Client: The target is protein ElaA from Gammaproteobacteria: MTLTWLDVGFTELSLEQLYGLMQLRVDVFVVEQNCPYPELDGKDKHPQARHLLGLNDQGEILAYSRILAPNVSYPQASIGRVAVAKSARGQGVANQLMQGAIAIAKQHWPNDNIQIGAQDYLRQFYQQHGFVVNSDVYLEDGIEHLDMLLIYNS

The starting design is a 75-residue minibinder: QTPAEFAAELKRVAEDPDADSEEAEKVIDAYDGSKEDKREVAMALFDIAEESDDKFTKNMFAIMIYYLLRAALNQ

Structure prediction before any mutation:
């Protein structure tokens, strides 16, 4: 599946784009996953935050990730809110989204590695993109997590 | 009703332990604000949600923001 990819800041989001990303995040994290952490964590409006949108031919948002500057969630840059619409799954979109998110982090913070906190069941997905486990498995609200690091500029 | 007054009403709705998304949807769809008013309410809810310590309440605000933006786009 081929999408158009947009990297925008919060104040650059149109009403339609903000609606679309909120719809996707609520559908995936609140409805499907019954997310154990707050979806609205105060970081969406951060001046350095990047919102990566994957759009189809009709302008519908089918993929999303949030990329945060160093010293917002971690000392490193970070990637989170990785979401793919159910209708777009199994078509290589998650890999394109991850490659795009890493490229954006590199573009904006080329001297910083990328840190994530991941649910353990996604470990292999992130490993395929070069992330390496750098913590023990831990529980967050009863769900297994681990921290993973991408060393982009050694 | 001003956007600030409606945002405060939605805050009370979200903080009610019996709150559900169907009730929130009805309250938001009944709001007689302009497209710009609905956008302003949604932006206020981002700020109000940041101040809350309760993750279920924060997630109700995310649902309310979605309903407000949908309502604004339908005008």
């Amino acid at each position: 599946m081929t999408l158009t990819w947009l990297d925008v800041g919060f104040t650059e989001l149109s009403l339609e784009q903000l609606y679309g990303l909120m719809q996707l995040r609520v559908d995936v994290f609140v409805v499907e996953q019954n997310c154990p952490y707050p979806e609205l964590d105060g970081k969406d409006k951060h001046p350095q935050a990047r919102h990566l949108l994957g759009l189809n031919d009709q302008g519908e948002i089918l993929a999303y990730s949030r990329i945060l500057a160093p010293n917002v969630s971690y000392p490193q840059a970070s990637i989170g809110r990785v979401a793919v619409a159910k209708s777009a799954r199994g078509q290589g979109v998650a890999n394109q989204l991850m490659q795009g998110a890493i490229a954006i982090a590199k573009q904006h913070w080329p001297n910083d590695n990328i840190q994530i906190g991941a649910q353990d069941y996604l470990r292999q997905f992130y490993q395929q993109h070069g992330f390496v486990v750098n913590s023990d498995v831990y529980l967050e609200d009863g769900i297994e997590h681990l921290d993973m690091l991408l060393i982009y500029n050694s | 009703q001003t956007p600030a007054e409606f945002a405060a009403e939605l805050k009370r709705v979200a903080e009610d332990p019996d709150a559900d998304s169907e009730e929130a949807e009805k309250v938001i769809d009944a709001y007689d604000g302009s497209k710009e008013d609905k956008r302003e309410v949604a932006m206020a809810l981002f700020d109000i949600a940041e101040e809350s310590d309760d993750k279920f309440t924060k997630n109700m605000f995310a649902i309310m923001i979605y309903y407000l933006l949908r309502a604004a786009l339908n005008q």

Where do they meet?

Consultant: The binder's third and fourth helices lie against a helical face of the target, including Phe10, Leu15, Tyr19 and Met22, and a loop running through Pro38, Leu40 and Lys45. All structures and outcomes here come from computation, not experiment. Each mutant is built on, and compared with, the best design so far, the baseline.

Client: Judge the binder's Phe61 to Leu swap: does binding drop?

Consultant: No, predicted binding holds steady. Either side chain on helix 4 only grazes target Leu40, so the ring seems to add little. The baseline stays.

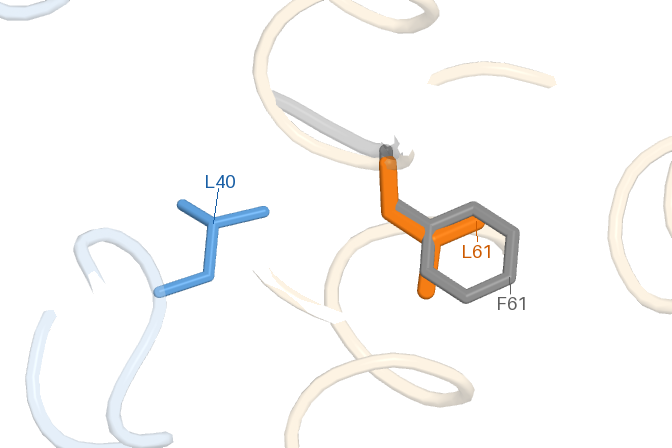
Phe61 to Leu beside target Leu40, with the old side chain gray, the new one orange and target residues blue. Each close-up shows one of several predicted models, with close polar atoms joined by dashes; the text goes by what most predictions agree on, which may be fewer bonds.

Client: Does Lys55 to Glu make the association less stable?

Consultant: No, modelled stability is about the same. Both residues rest against target Pro36, Tyr37 and Pro38, but Glu trades a salt bridge with target Asp141 for nearby like charges. That bridge appears dispensable. The baseline keeps Lys.

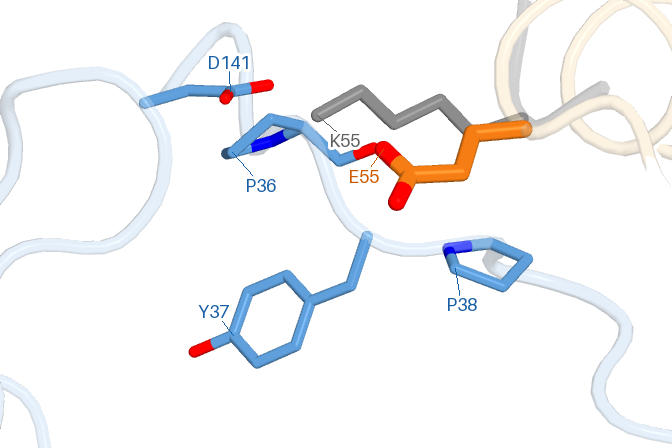
Lys55 to Glu, with target Pro36, Tyr37, Pro38 and Asp141.

Client: With Glu50 to Val and Lys58 to Arg, is binding tighter or looser?

Consultant: Tighter, in the prediction. Arg58 preserves the lysine's packing on target Pro38 and hydrogen bond to the Leu40 backbone. On helix 3, Glu50 lies against target Gly42, whereas Val brushes Leu40, Asp41 and Gly42. Removing an acid near Asp41 may help, but neither swap is tested alone. Both enter the baseline.

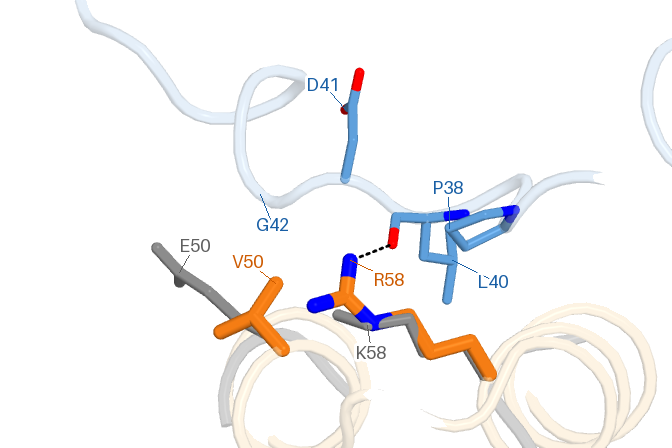
Glu50 to Val and Lys58 to Arg, with target Pro38, Leu40, Asp41 and Gly42.

Client: Does Leu73 to Lys reduce affinity?

Consultant: Yes, predicted affinity falls sharply. Leu73, near the end of helix 4, nestles against target Leu15, Glu16 and Tyr19. The mutant has no reliable placement, so its contacts are unknown. Despite the nearby acid, this largely nonpolar patch seems to prefer leucine.

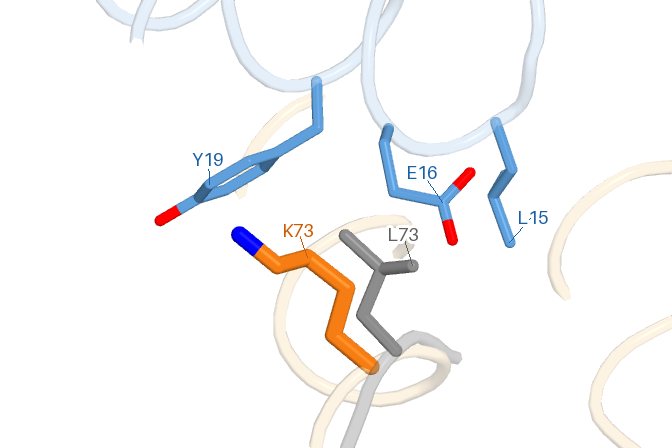
Leu73 to Lys laid onto the earlier design's pose, with target Leu15, Glu16 and Tyr19.

Client: Does Ala62 to Ser disrupt the association?

Consultant: No, the computed association is essentially unaffected. Both side chains touch target Leu40 from helix 4, and serine is probably small enough to fit the same space. Ala stays.

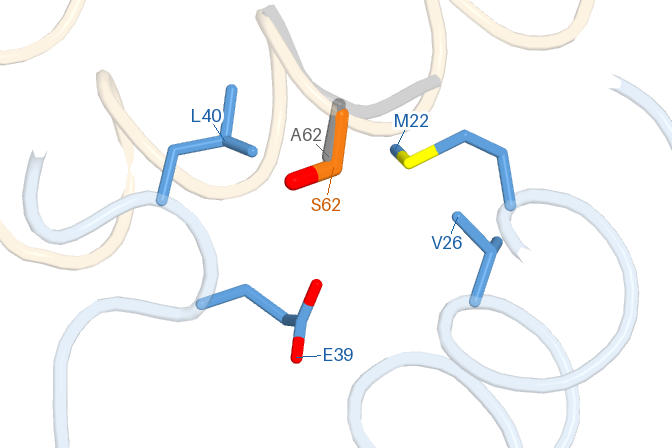
Ala62 to Ser, with target Met22, Val26, Glu39 and Leu40.

Client: Rank Phe46 to His against the baseline: which binds more strongly?

Consultant: The baseline, by a wide predicted margin. From helix 3, Phe46 reaches target Phe10, Leu18, Met22, Leu40, Asp44 and Lys45. The mutant cannot be positioned with confidence. Histidine's smaller, polar ring is presumably a poor substitute among so many hydrophobic groups.

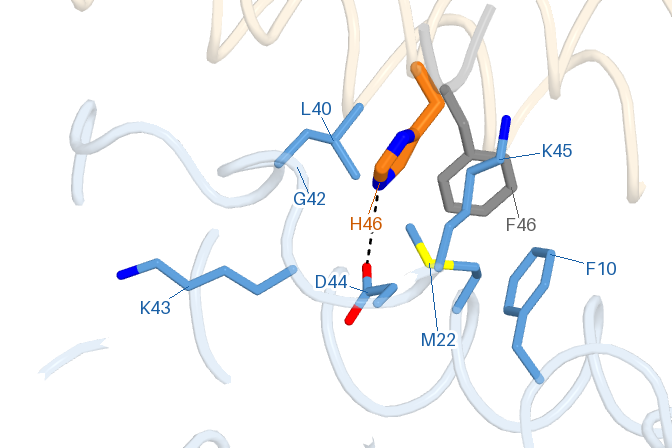
Phe46 to His, with target residues including Phe10, Met22, Leu40 and Lys45.

Client: Judge Ala72 to Ser: does binding drop?

Consultant: Yes, predicted binding drops steeply. Both residues only skim target Leu15, though binder Lys35 loses its contact with that leucine. Serine might unsettle helix 4, but the contacts don't explain so large a loss.

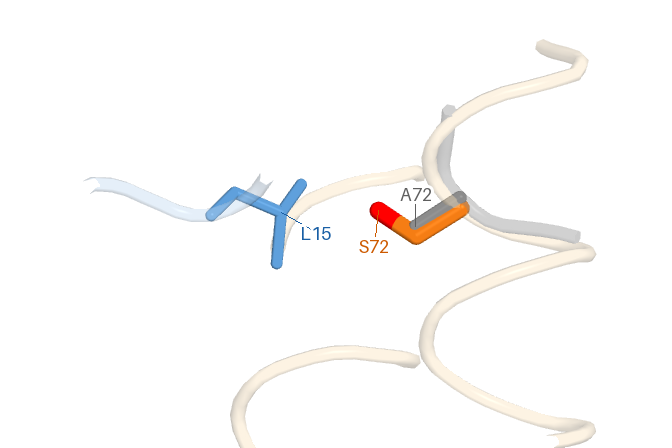
Ala72 to Ser, with target Leu15.

Client: Does Ala49 to Gln make the association less stable?

Consultant: Yes, the modelled association becomes much less stable. Ala49 on helix 3 sits against target Leu40, and no trustworthy arrangement emerges with Gln. A long polar side chain probably lacks room where a methyl group fits.

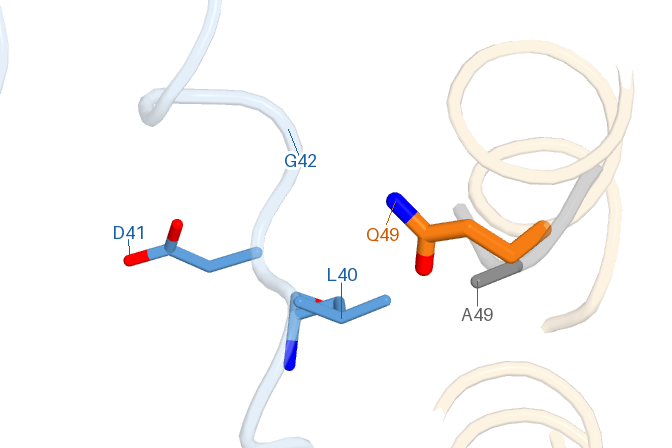
Ala49 to Gln, with target Leu40, Asp41 and Gly42.

Client: Does the Leu73 to Gln mutant bind more tightly or more loosely?

Consultant: Far more loosely, by prediction. Leucine's fit against target Leu15, Glu16 and Tyr19 again gives way to an uncertain complex. Glutamine is neutral, so charge alone is unlikely to explain the lysine result; both sacrifice a branched hydrophobic side chain.

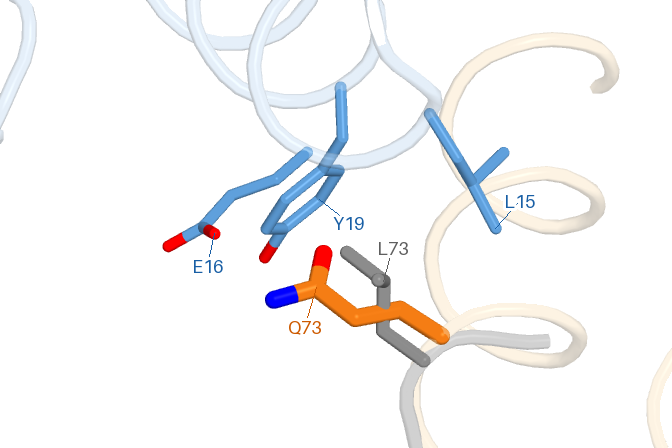
Leu73 to Gln, with target Leu15, Glu16 and Tyr19.

Client: Does Phe46 to Ile reduce affinity?

Consultant: Yes, computed affinity is greatly reduced, and the binder's position becomes doubtful. Isoleucine is hydrophobic, so that property alone seems insufficient. Taken with histidine, this suggests that spanning target Phe10, Met22 and Leu40 takes a large, flat, nonpolar ring.

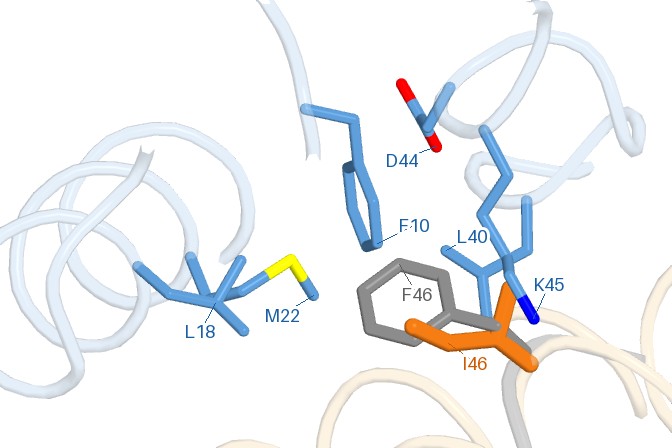
Phe46 to Ile laid onto the earlier design's pose, with target Phe10, Leu18, Met22, Leu40, Asp44 and Lys45.

Client: Does Met43 to Leu disrupt the association?

Consultant: No, it is predicted to promote it. Met43 on helix 3 touches target Phe10 and Leu18, while Leu keeps only Phe10. Meanwhile binder Ile65 gains contact with target Leu40, and binder Leu69 with target Met22. The shorter side chain may let helix 4 settle more snugly. Leu43 joins the baseline.

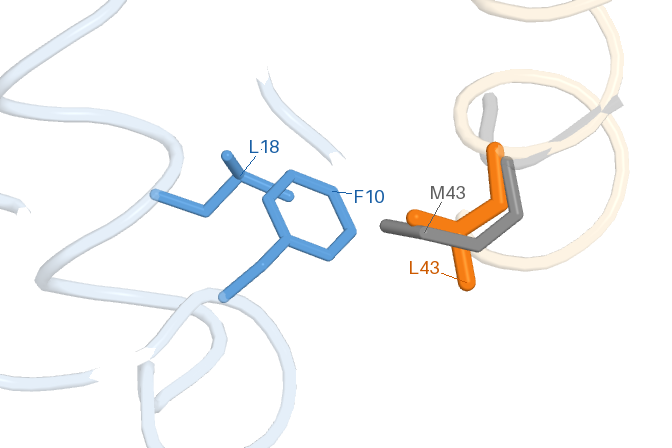
Met43 to Leu, with target Phe10 and Leu18.

Client: Rank Asp47 to Glu plus Leu73 to Phe against the baseline: which is stronger?

Consultant: The baseline is expected to bind far more strongly. It has a salt bridge from Asp47 to target Lys45, and Leu73 on its usual patch; the mutant has no dependable pose. Glu keeps the charge with a longer reach and Phe adds bulk, but their effects can't be separated here.

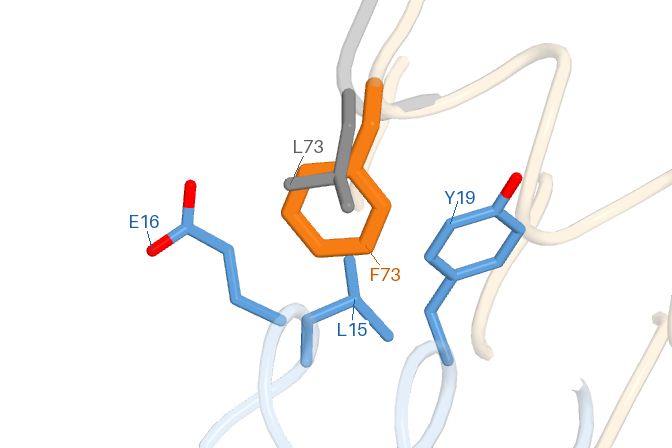
Leu73 to Phe, with target Leu15, Glu16 and Tyr19.

Client: Judge Phe46 to His with Leu73 to Met: does binding drop?

Consultant: Yes, predicted binding drops heavily, and the placement is unreliable. Both hydrophobic contacts change, one around target Met22 and Leu40, the other around Leu15 and Tyr19. His46 alone already brings a large loss, so this says little about methionine.

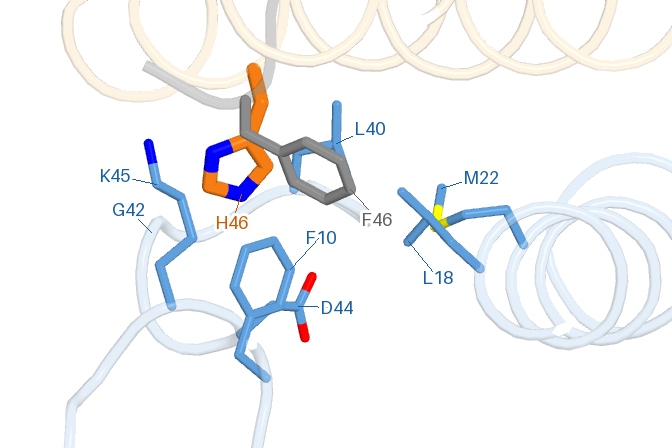
Phe46 to His, with target residues including Phe10, Leu18, Met22 and Leu40.

Client: Do Phe61 to Tyr and Ala62 to Leu make the association less stable?

Consultant: Yes, much less stable in the model. Tyr61 still just grazes target Leu40. Leu62 keeps alanine's contacts with target Glu39 and Leu40 and adds Met22 and Val26, while binder Tyr66 gains a hydrogen bond to target Tyr19. However, binder Asn59 loses target Val30 and its hydrogen bond to the Glu39 backbone, and binder Ile65 loses Met22. Crowding at 62 is plausible, though Tyr61 could contribute.

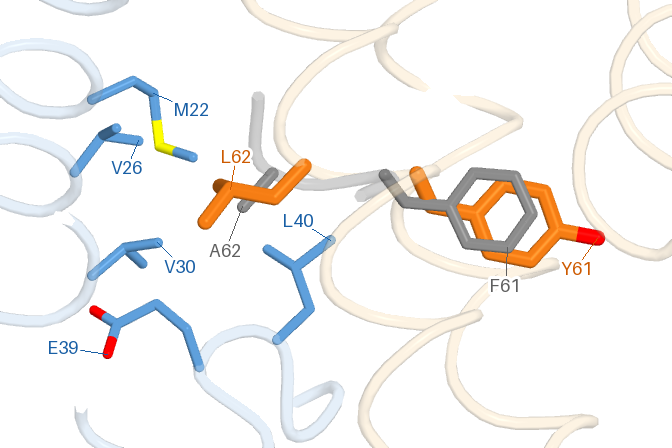
Phe61 to Tyr and Ala62 to Leu, with target Met22, Val26, Val30, Glu39 and Leu40.

Client: Is binding tighter or looser with Ala62 to Val?

Consultant: It is predicted to be much looser. Val keeps target Leu40 but loses Glu39, binder Asn59 gives up the same two interactions, and binder Val50 leaves target Asp41. Since serine is tolerated, bulk seems to be the problem, perhaps wedging the binder away from the loop.

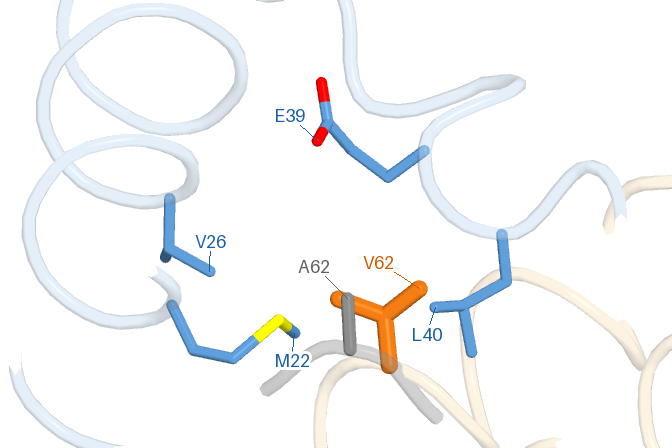
Ala62 to Val, with target Met22, Val26, Glu39 and Leu40.

Client: Do Arg39 to Lys and Leu73 to Phe reduce affinity?

Consultant: Yes, they greatly reduce predicted affinity. Lys39 on helix 3 touches target Leu15 as Arg does. Phe73 keeps target Glu16 and Tyr19 but loses Leu15. Both mutants containing Phe73 fare badly, which suggests a shape mismatch, although neither isolates it.

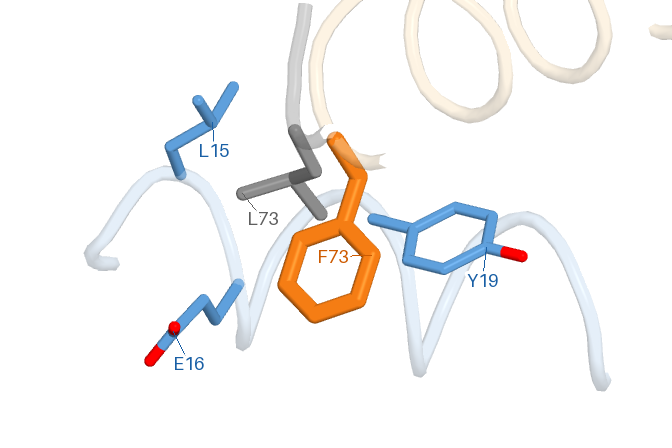
Leu73 to Phe, with target Leu15, Glu16 and Tyr19.

Client: Does Tyr66 to Lys disrupt the association?

Consultant: No, the computed association improves. Tyr66 on helix 4 lies against target Tyr19 and Gln23; Lys keeps both and also reaches Val26. Its flexible chain may follow this surface better than a rigid ring. Its charge might suit nearby target Asp27, though no salt bridge appears. Lys66 enters the baseline.

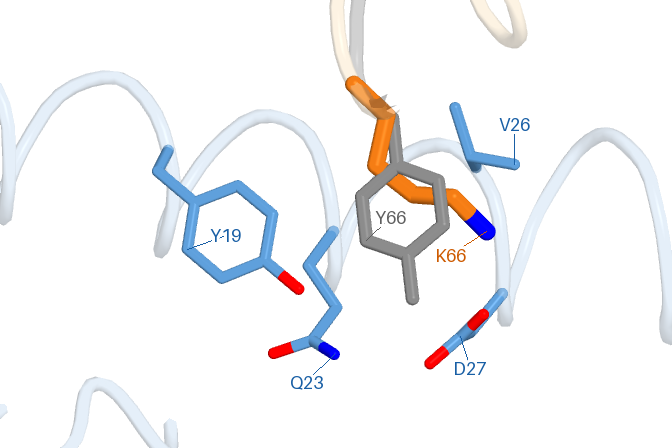
Tyr66 to Lys, with target Tyr19, Gln23, Val26 and Asp27.

Client: Which design is best overall?

Consultant: The one carrying Met43 to Leu, Glu50 to Val, Lys58 to Arg and Tyr66 to Lys. It is predicted to bind far better than the start, with a confidently modelled interface: QTPAEFAAELKRVAEDPDADSEEAEKVIDAYDGSKEDKREVALALFDIAVESDDKFTRNMFAIMIKYLLRAALNQ

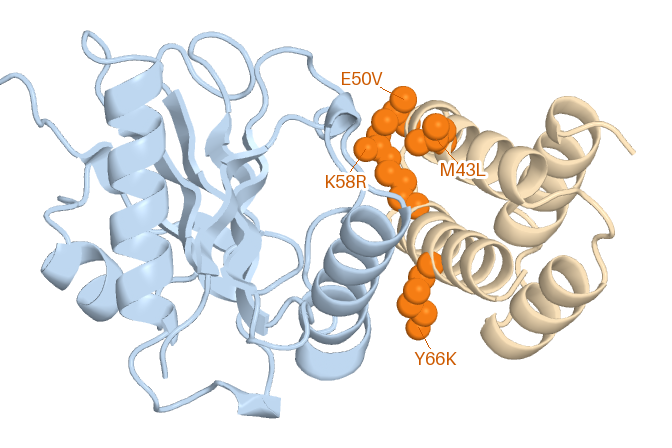
The whole final complex, with the target pale blue, the binder pale orange and side chains that differ from the start as orange spheres.

Client: What does this target want from a binder?

Consultant: The predictions favor two hydrophobic anchors: Phe46 among target Phe10, Met22 and Leu40, and Leu73 against target Leu15 and Tyr19. Binder Ile65 and Leu69 extend the packing between them. Facing target Leu40, they favor small side chains: Ala at 49, and Ala or Ser at 62, leaving room for binder Asn59 and Arg58 to hydrogen bond to the loop's backbone.

They also favor Leu43 against target Phe10, Lys66 along target Tyr19, Gln23 and Val26, and Val50 and Arg58 as a pair. Position 61 accepts Leu, and the salt bridge from 55 looks optional. Binder Asp47 keeps its bridge to target Lys45, though its worth is untested alone.

The swaps to avoid, on these predictions, are His or Ile at 46, Lys, Gln and probably Phe at 73, added bulk at 49 or 62, and Ser at 72.